Researcher: The target is a bacterial universal stress protein: MKLMKVLIATDGGKHSEMAIEAVKMLNVAELTEIRIISVVDMSVPLAIDVYAGYLPSTAEIEKAAKENAESIVKAASEKVAEILKGTDVEITNEVLTGSPESCIVETAERMKADLIIVGSHSYNRWERLLLGSVSDSVIHHAPCSVLVVKGHK

The starting minibinder is: SEAMRKLKLALDVLRAIARINAKLPEEDRVLAVLTLDEENLVVIFAGPVAKDTLRDIISEIEKIKIRVGLKSFTHNYDGDGRLTILIPLKFNN

This is the structural model for those sequences.
């Protein structure tokens, strides 16, 4: 089976570097598309640094989370483009809001991904979501295997 | 580098699963979640794995172990066909 279409999902932060390094190990001759996504999950408490008594509104928290996610996918796309310089591989990125599990599976289905790579945020949060909360129906809809890469410190 | 060696191992395992799936009817194909950290590669299969497929999976992992110089791996296979493989990232010199 060829790994032609790869979805890279990062839940934020510095841990995406190992997922990006995995691109170096892909067979470039077979590779046609890499899509990089980050999912903002507003249903999970976000870590917020309170600035000397300032408590942001829900709208401000969401805006900051989306801006951070946009910065993350932009930086990741630039790194992948440098790795794949001189190739025909299509590189796209997107920030999604919603359940990470649903967003990742739906994106993988839409693009017909051959592999999902998830850059985990140190505590293997994606692994717990896949294994602890994944139902047969969600696994049945995932078109391919998943590689979860924990951050390299 | 050591990090690239570990990523290559994970991809070799994924390619082995793909080869096994190519020989299986669609309803018997196996999907896996691979978790790679500093010390281990853990392979968790999403659904039940038939005994003949288990034998093929273990054979492929053994070939990878020899080729890349891994010291060991273990697996757990229960009465419901649930398969987990633990691959410590310790290599022969």
């Amino acid at each position: 089976m060829k790994l032609m279409k790869v979805l890279i999902a990062t839940d934020g932060g510095k841990h995406s570097e190992m997922a990006i390094e995995a691109v170096k190990m892909l067979n470039v001759a077979e590779l046609t598309e890499i899509r990089i996504i980050s999912v903002v999950d507003m249903s999970v408490p976000l870590a917020i640094d309170v600035y000397a008594g300032y408590l942001p509104s829900t709208a401000e928290i969401e805006k900051a989370a989306k801006e951070n996610a946009e910065s993350i996918v932009k930086a990741a796309s630039e790194k992948v483009a440098e790795i794949l310089k001189g190739t025909d591989v299509e590189i796209t990125n997107e920030v999604l809001t919603g359940s990470p599990e649903s967003c990742i599976v739906e994106t993988a289905e839409r693009m017909k991904a051959d592999l999902i790579i998830v850059g985990s945020h140190s505590y293997n949060r994606w692994e717990r979501l896949l294994l602890g909360s994944v139902s047969d129906s969600v696994i049945h809809h995932a078109p391919c295997s998943v590689l979860v890469v924990k951050g390299h410190k | 580098s050591e990090a690239m060696r570990k990523l290559k191992l994970a991809l070799d395992v994924l390619r082995a699963i793909a080869r096994i799936n190519a020989k299986l009817p669609e309803e018997d194909r196996v999907l896996a979640v691979l978790t790679l950290d500093e010390e281990n590669l853990v392979v968790i299969f999403a659904g039940p794995v038939a005994k003949d497929t288990l034998r093929d999976i273990i054979s492929e992992i053994e070939k990878i172990k020899i080729r890349v110089g891994l010291k060991s791996f273990t697996h757990n296979y229960d009465g419901d066909g649930r398969l987990t493989i633990l691959i410590p990232l310790k290599f022969n010199n």

Where do they meet?

Modeller: The binder's first strand pairs with a target strand through backbone hydrogen bonds to target Val146, Val148 and Lys150. Its first helix lies against the target helix bearing Met18, Ala22 and Met25. Every structure and binding effect discussed here is computed, not measured.

Researcher: Is the variant with binder leucine 11 to phenylalanine predicted to bind worse than the start?

Modeller: No, it is predicted to bind far better. On the first helix, leucine rests against target Met25 alone. Phenylalanine keeps that contact and also reaches target Ala22, Leu26, Leu115 and Leu147. The larger ring probably fills a hydrophobic hollow between the target's helix and sheet. This variant becomes the running best.

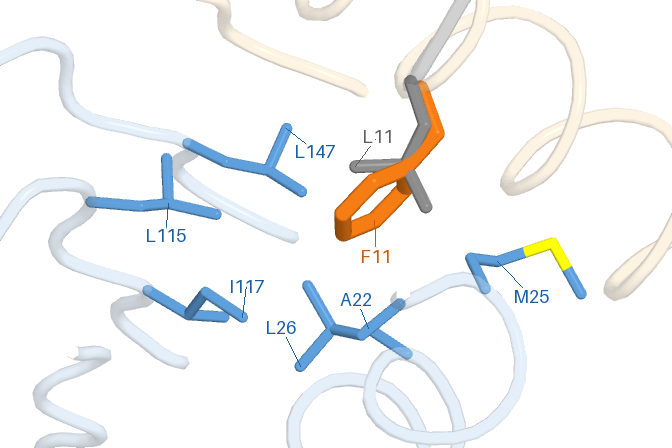
Binder leucine 11 (gray) to phenylalanine (orange), with target residues in blue, including Ala22, Met25, Leu26, Leu115 and Leu147. Dashes in these pictures mark polar contacts in a single prediction; the text goes by what most predictions agree on, which may be fewer bonds.

Researcher: Would one anticipate weaker binding than the running best from aspartate 37 to glutamate?

Modeller: No, comparable binding is anticipated. In the loop after the binder's first strand, either acid forms a salt bridge with target Lys150. The longer glutamate also approaches the like charge of target Glu127, at no evident net cost. Aspartate stays.

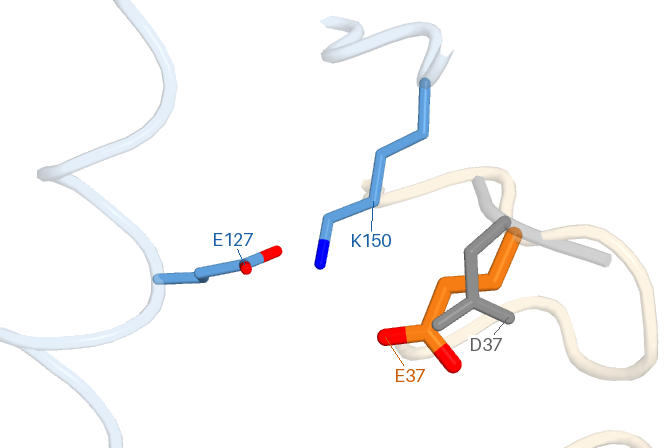
Aspartate 37 to glutamate, with target Glu127 and Lys150.

Researcher: Does alanine 32 to leucine represent an improvement?

Modeller: No, predicted binding is neither better nor worse. Either residue, on the binder's first strand, hydrogen-bonds through its backbone to target Ser145 and Val146. The bigger side chain adds no contact, so the swap is not kept.

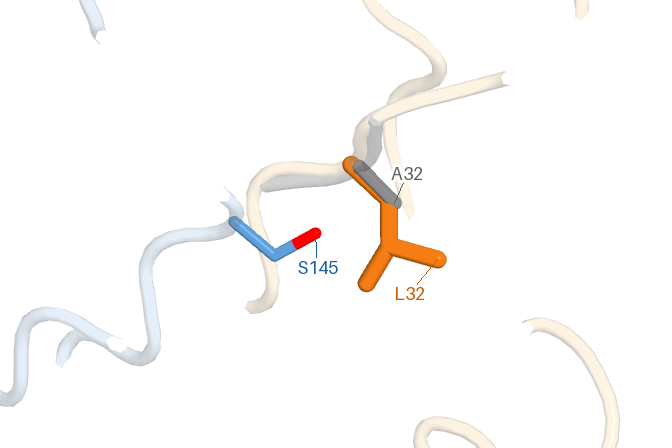
Alanine 32 to leucine, beside target Ser145.

Researcher: Better, worse or tie for leucine 7 to aspartate together with lysine 8 to alanine?

Modeller: Worse, by a large predicted margin, and both are dropped. On the first helix, leucine nestles among target Met18, Glu21, Ala22 and Met25, whereas aspartate retains only Met25. Position 8 just grazes that methionine either way, and binder Met4 loses target Lys24 and Met25. A negative charge on a largely nonpolar patch, near a glutamate, is the likely problem, though neither swap is tested alone.

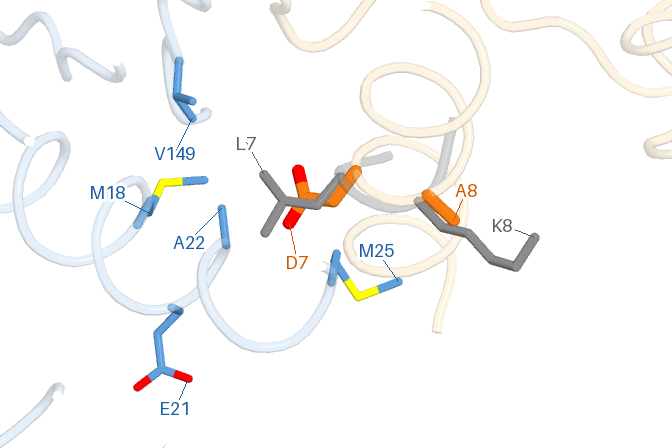
Leucine 7 to aspartate and lysine 8 to alanine, with target Met18, Glu21, Ala22 and Met25.

Researcher: In what direction, if any, would leucine 31 to isoleucine plus alanine 32 to proline move binding?

Modeller: Upward, in the prediction. In the loop entering the binder's first strand, isoleucine keeps leucine's contact with target Cys144 and adds Ala142. Proline, lacking a backbone amide hydrogen, trades the hydrogen bond to target Ser145 for packing against it, while still pairing with Val146. Its ring may also steady the start of the strand, but the credit cannot be divided. Both swaps join Phe11 in the running best.

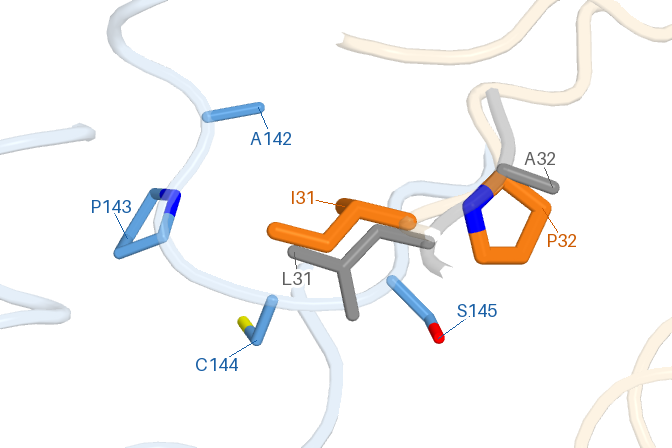
Leucine 31 to isoleucine and alanine 32 to proline, with target Ala142, Pro143, Cys144 and Ser145.

Researcher: Is the glutamate 38 to aspartate variant worse than this running best?

Modeller: No, they are predicted to be comparable. From its binder loop, glutamate lies against target His152 and hydrogen-bonds to it. The shorter aspartate only brushes target Lys150 through Lys153, which suggests that the bond is worth little. Glutamate stays.

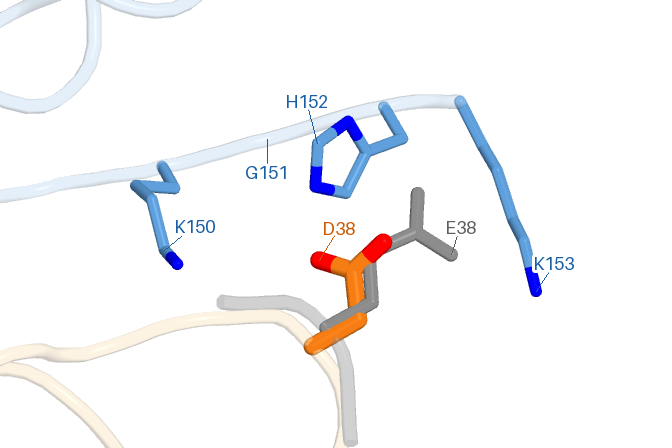
Glutamate 38 to aspartate, with target Lys150, Gly151, His152 and Lys153.

Researcher: Would one expect the leucine 7 to isoleucine variant to bind less well?

Modeller: No, similar binding is expected. Isoleucine holds target Met18 and Ala22 but releases Glu21 and Met25. Elsewhere, binder Leu36 and Ile44 lose contact with target Met18 and Leu129 respectively, and the hydrogen bond to target His152 goes. Covering part of this patch with a hydrophobic side chain seems sufficient. Leucine remains.

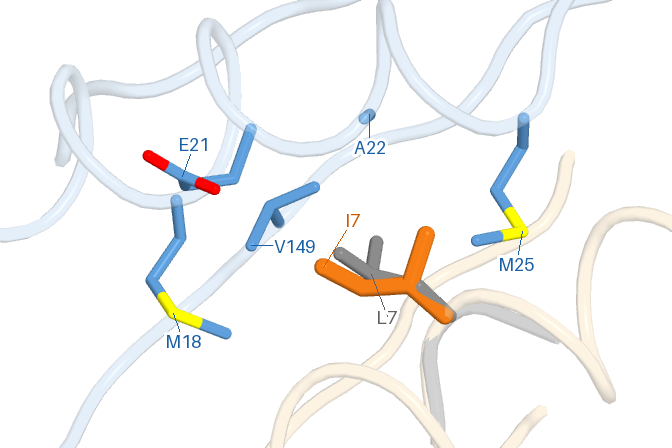
Leucine 7 to isoleucine, with target Met18, Glu21, Ala22 and Met25.

Researcher: Does arginine 82 to histidine improve binding?

Modeller: No, computed binding is about level. Arginine, on the binder's fourth strand, forms a salt bridge with target Asp136, while histidine finds no lasting partner. The hydrogen bond to target His152 also disappears. The contacts do not explain the tie, though water may compete for such polar interactions. The running best is unchanged.

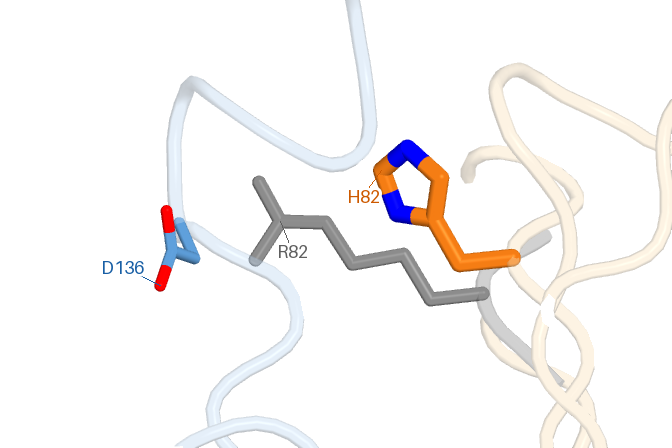
Arginine 82 to histidine, with target Asp136.

Researcher: Tag glutamate 38 to aspartate with alanine 46 to glutamine: better, worse or tie?

Modeller: A predicted tie. Both sit in binder loops. Alanine touches target Ile139; glutamine adds His140 and hydrogen-bonds to the target backbone at Ile139 and Ala142. Meanwhile, aspartate touches target His152 without glutamate's hydrogen bond, and binder Ile44 leaves target Leu129. Since the aspartate swap also ties alone, glutamine appears to bring little net benefit. Neither is kept.

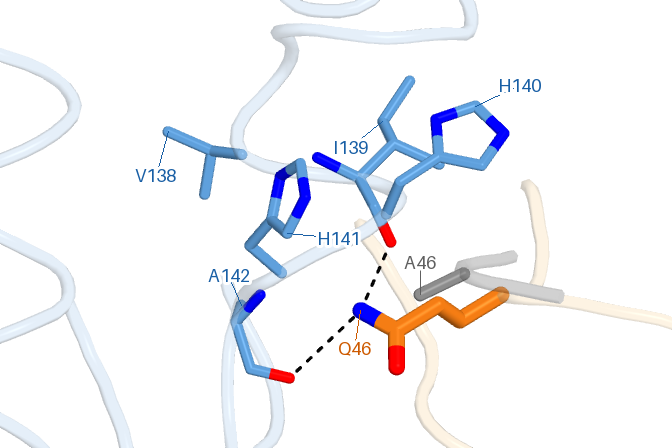
Alanine 46 to glutamine, with target Ile139, His140 and Ala142.

Researcher: Which way, if any, would alanine 3 to valine plus leucine 34 to tryptophan move binding?

Modeller: Steeply downward, as modelled, so both are discarded. On the first helix, valine meets target Met18 just as alanine does. On the first strand, tryptophan preserves leucine's backbone pairing and its contact with target Leu147, and now also presses on Leu115, Ser145 and Val146. The contacts alone do not account for the drop. The bulky ring may crowd the interface, although valine's share is unknown.

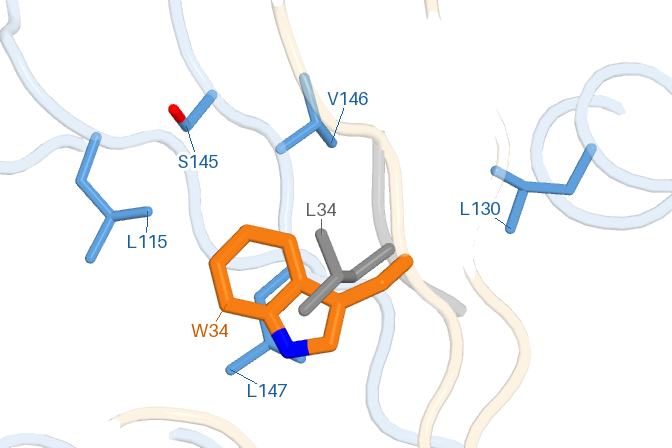
Leucine 34 to tryptophan, with target Leu115, Ser145, Val146 and Leu147.

Researcher: Is leucine 34 to valine with glycine 47 to methionine worse than the running best?

Modeller: No, predicted binding is comparable. Like leucine, valine touches target Leu147 and pairs with Val146 and Val148, so a smaller aliphatic residue seems adequate. Binder loop position 47 only skims target Ile139 and His140, before and after. Binder Ile31 gains target Pro143, and the backbone of binder Ala46 bonds to target His140, without overall advantage. Neither swap carries forward.

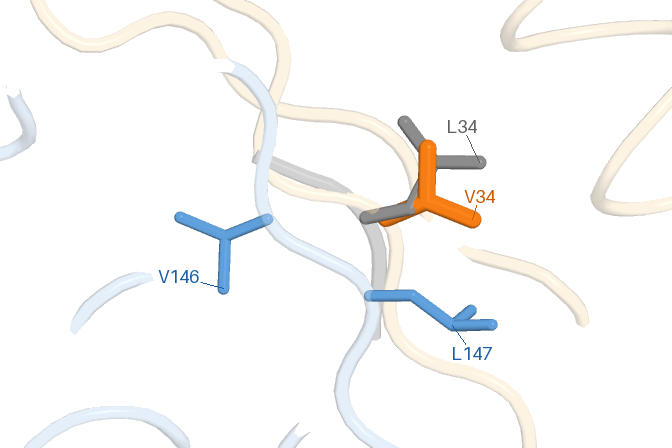
Leucine 34 to valine, with target Val146 and Leu147.

Researcher: Would one anticipate weaker binding from alanine 46 to serine?

Modeller: No, much the same binding is anticipated. Either loop residue rests on target Ile139, and the hydroxyl finds no hydrogen bond to the target. Binder Thr35 and Ile44 lose target Leu130 and Leu129 respectively, apparently at little cost. Alanine stays.

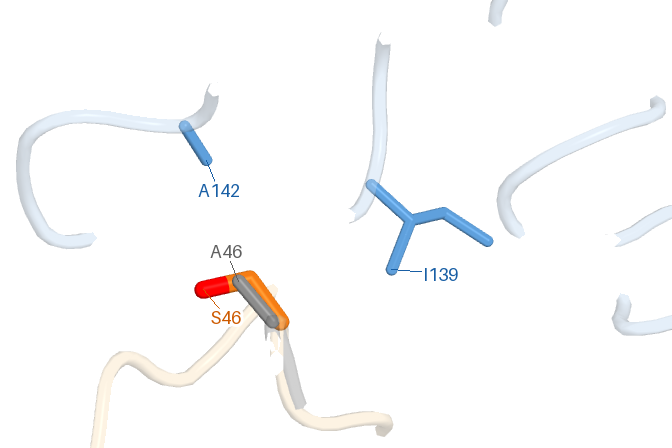
Alanine 46 to serine, with target Ile139 and Ala142.

Researcher: Is alanine 3 to tyrosine with valine 42 to tryptophan an improvement?

Modeller: No, modelled binding is neither better nor worse. Tyrosine keeps alanine's contact with target Met18, bonds to its backbone and reaches Val149, while binder Phe11 gains target Leu3. However, tryptophan on the second strand gives up valine's contact with target Leu130, and binder Leu7 and Leu36 both leave target Met18. Gains and losses may cancel. The running best stands.

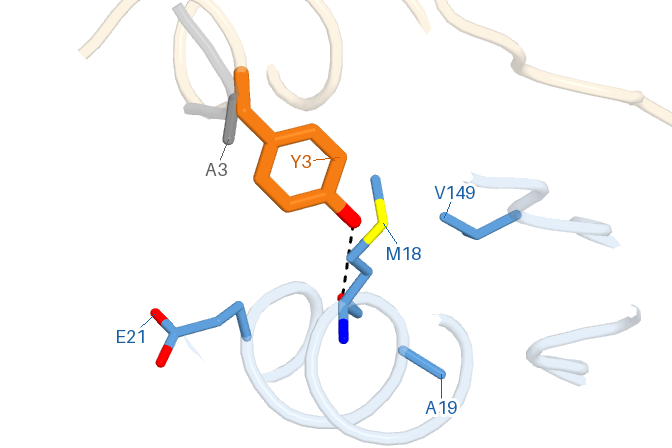
Alanine 3 to tyrosine, with target Met18, Ala19, Glu21 and Val149.

Researcher: Better, worse or tie for glutamate 38 to alanine?

Modeller: A tie is predicted. Alanine still touches target His152 from the loop, but its methyl group cannot make glutamate's hydrogen bond. As with aspartate, that bond looks dispensable. The swap is not adopted.

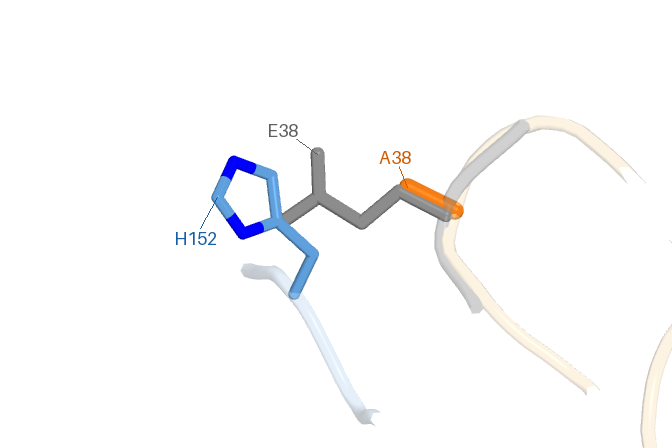
Glutamate 38 to alanine, with target His152.

Researcher: In what direction, if any, would isoleucine 31 to valine move binding?

Modeller: Predicted binding stays put. Both branched residues reach from the binder loop to target Ala142 and Cys144, so isoleucine's extra carbon seems unnecessary. Binder Ile44 loses target Leu129 without evident effect. Isoleucine remains.

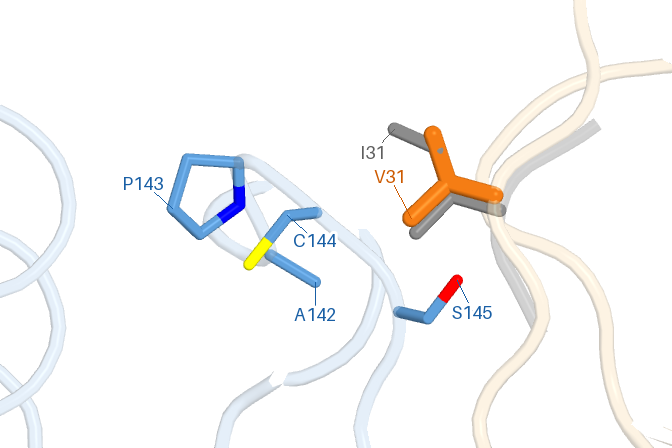
Isoleucine 31 to valine, with target Ala142, Pro143, Cys144 and Ser145.

Researcher: Is the leucine 14 to proline variant worse than the running best?

Modeller: Yes, it is predicted to bind far worse. Leucine lightly touches target Leu115 and Ser145, proline merely grazes target Met1, and binder Leu36 loses target Met18. Such small changes hardly explain the fall. More likely, proline disrupts the first helix, which positions binder Leu7 and Phe11. Leucine stays.

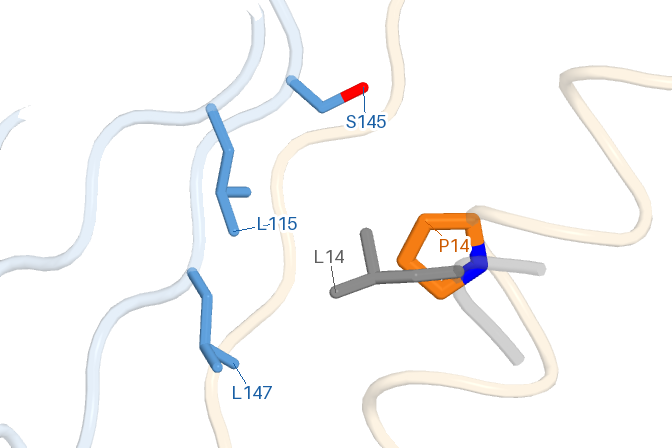
Leucine 14 to proline, with target Leu115, Ser145 and Leu147.

Researcher: Which design is best overall?

Modeller: The one combining leucine 11 to phenylalanine, leucine 31 to isoleucine and alanine 32 to proline, which is predicted to bind far better than the start. Its sequence is: SEAMRKLKLAFDVLRAIARINAKLPEEDRVIPVLTLDEENLVVIFAGPVAKDTLRDIISEIEKIKIRVGLKSFTHNYDGDGRLTILIPLKFNN

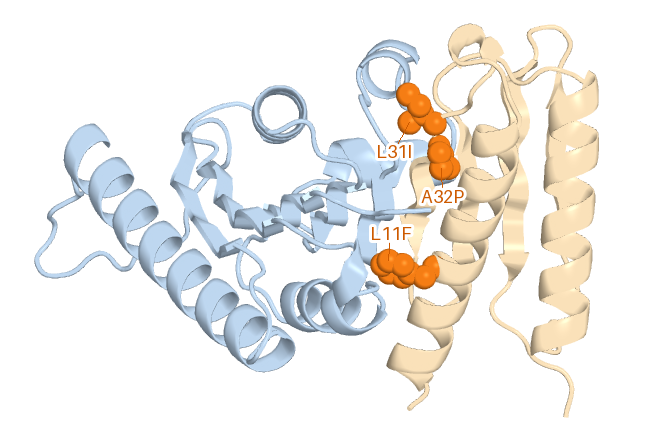
The whole final complex, with the target pale blue, the binder pale orange and side chains that differ from the start as orange spheres.

Researcher: What does this target want from a binder?

Modeller: The predictions favor a hydrophobic helix face beside a paired strand. On the binder's helix, that means phenylalanine at 11, spanning target Met25, Leu115 and Leu147, and leucine or isoleucine at 7, over target Met18 and Ala22. Binder positions 32, 34 and 36 supply the backbone pairing with target Val146, Val148 and Lys150. Isoleucine or valine at 31 together with proline at 32 suits the strand's entrance, and leucine or valine suits 34. The swaps tried at binder positions 37, 38, 46 and 82 make little predicted difference, even when polar contacts come or go.

The predictions argue against proline at 14, within the helix. With less certainty, because each comes paired with another swap, they also disfavor aspartate at 7 and tryptophan at 34.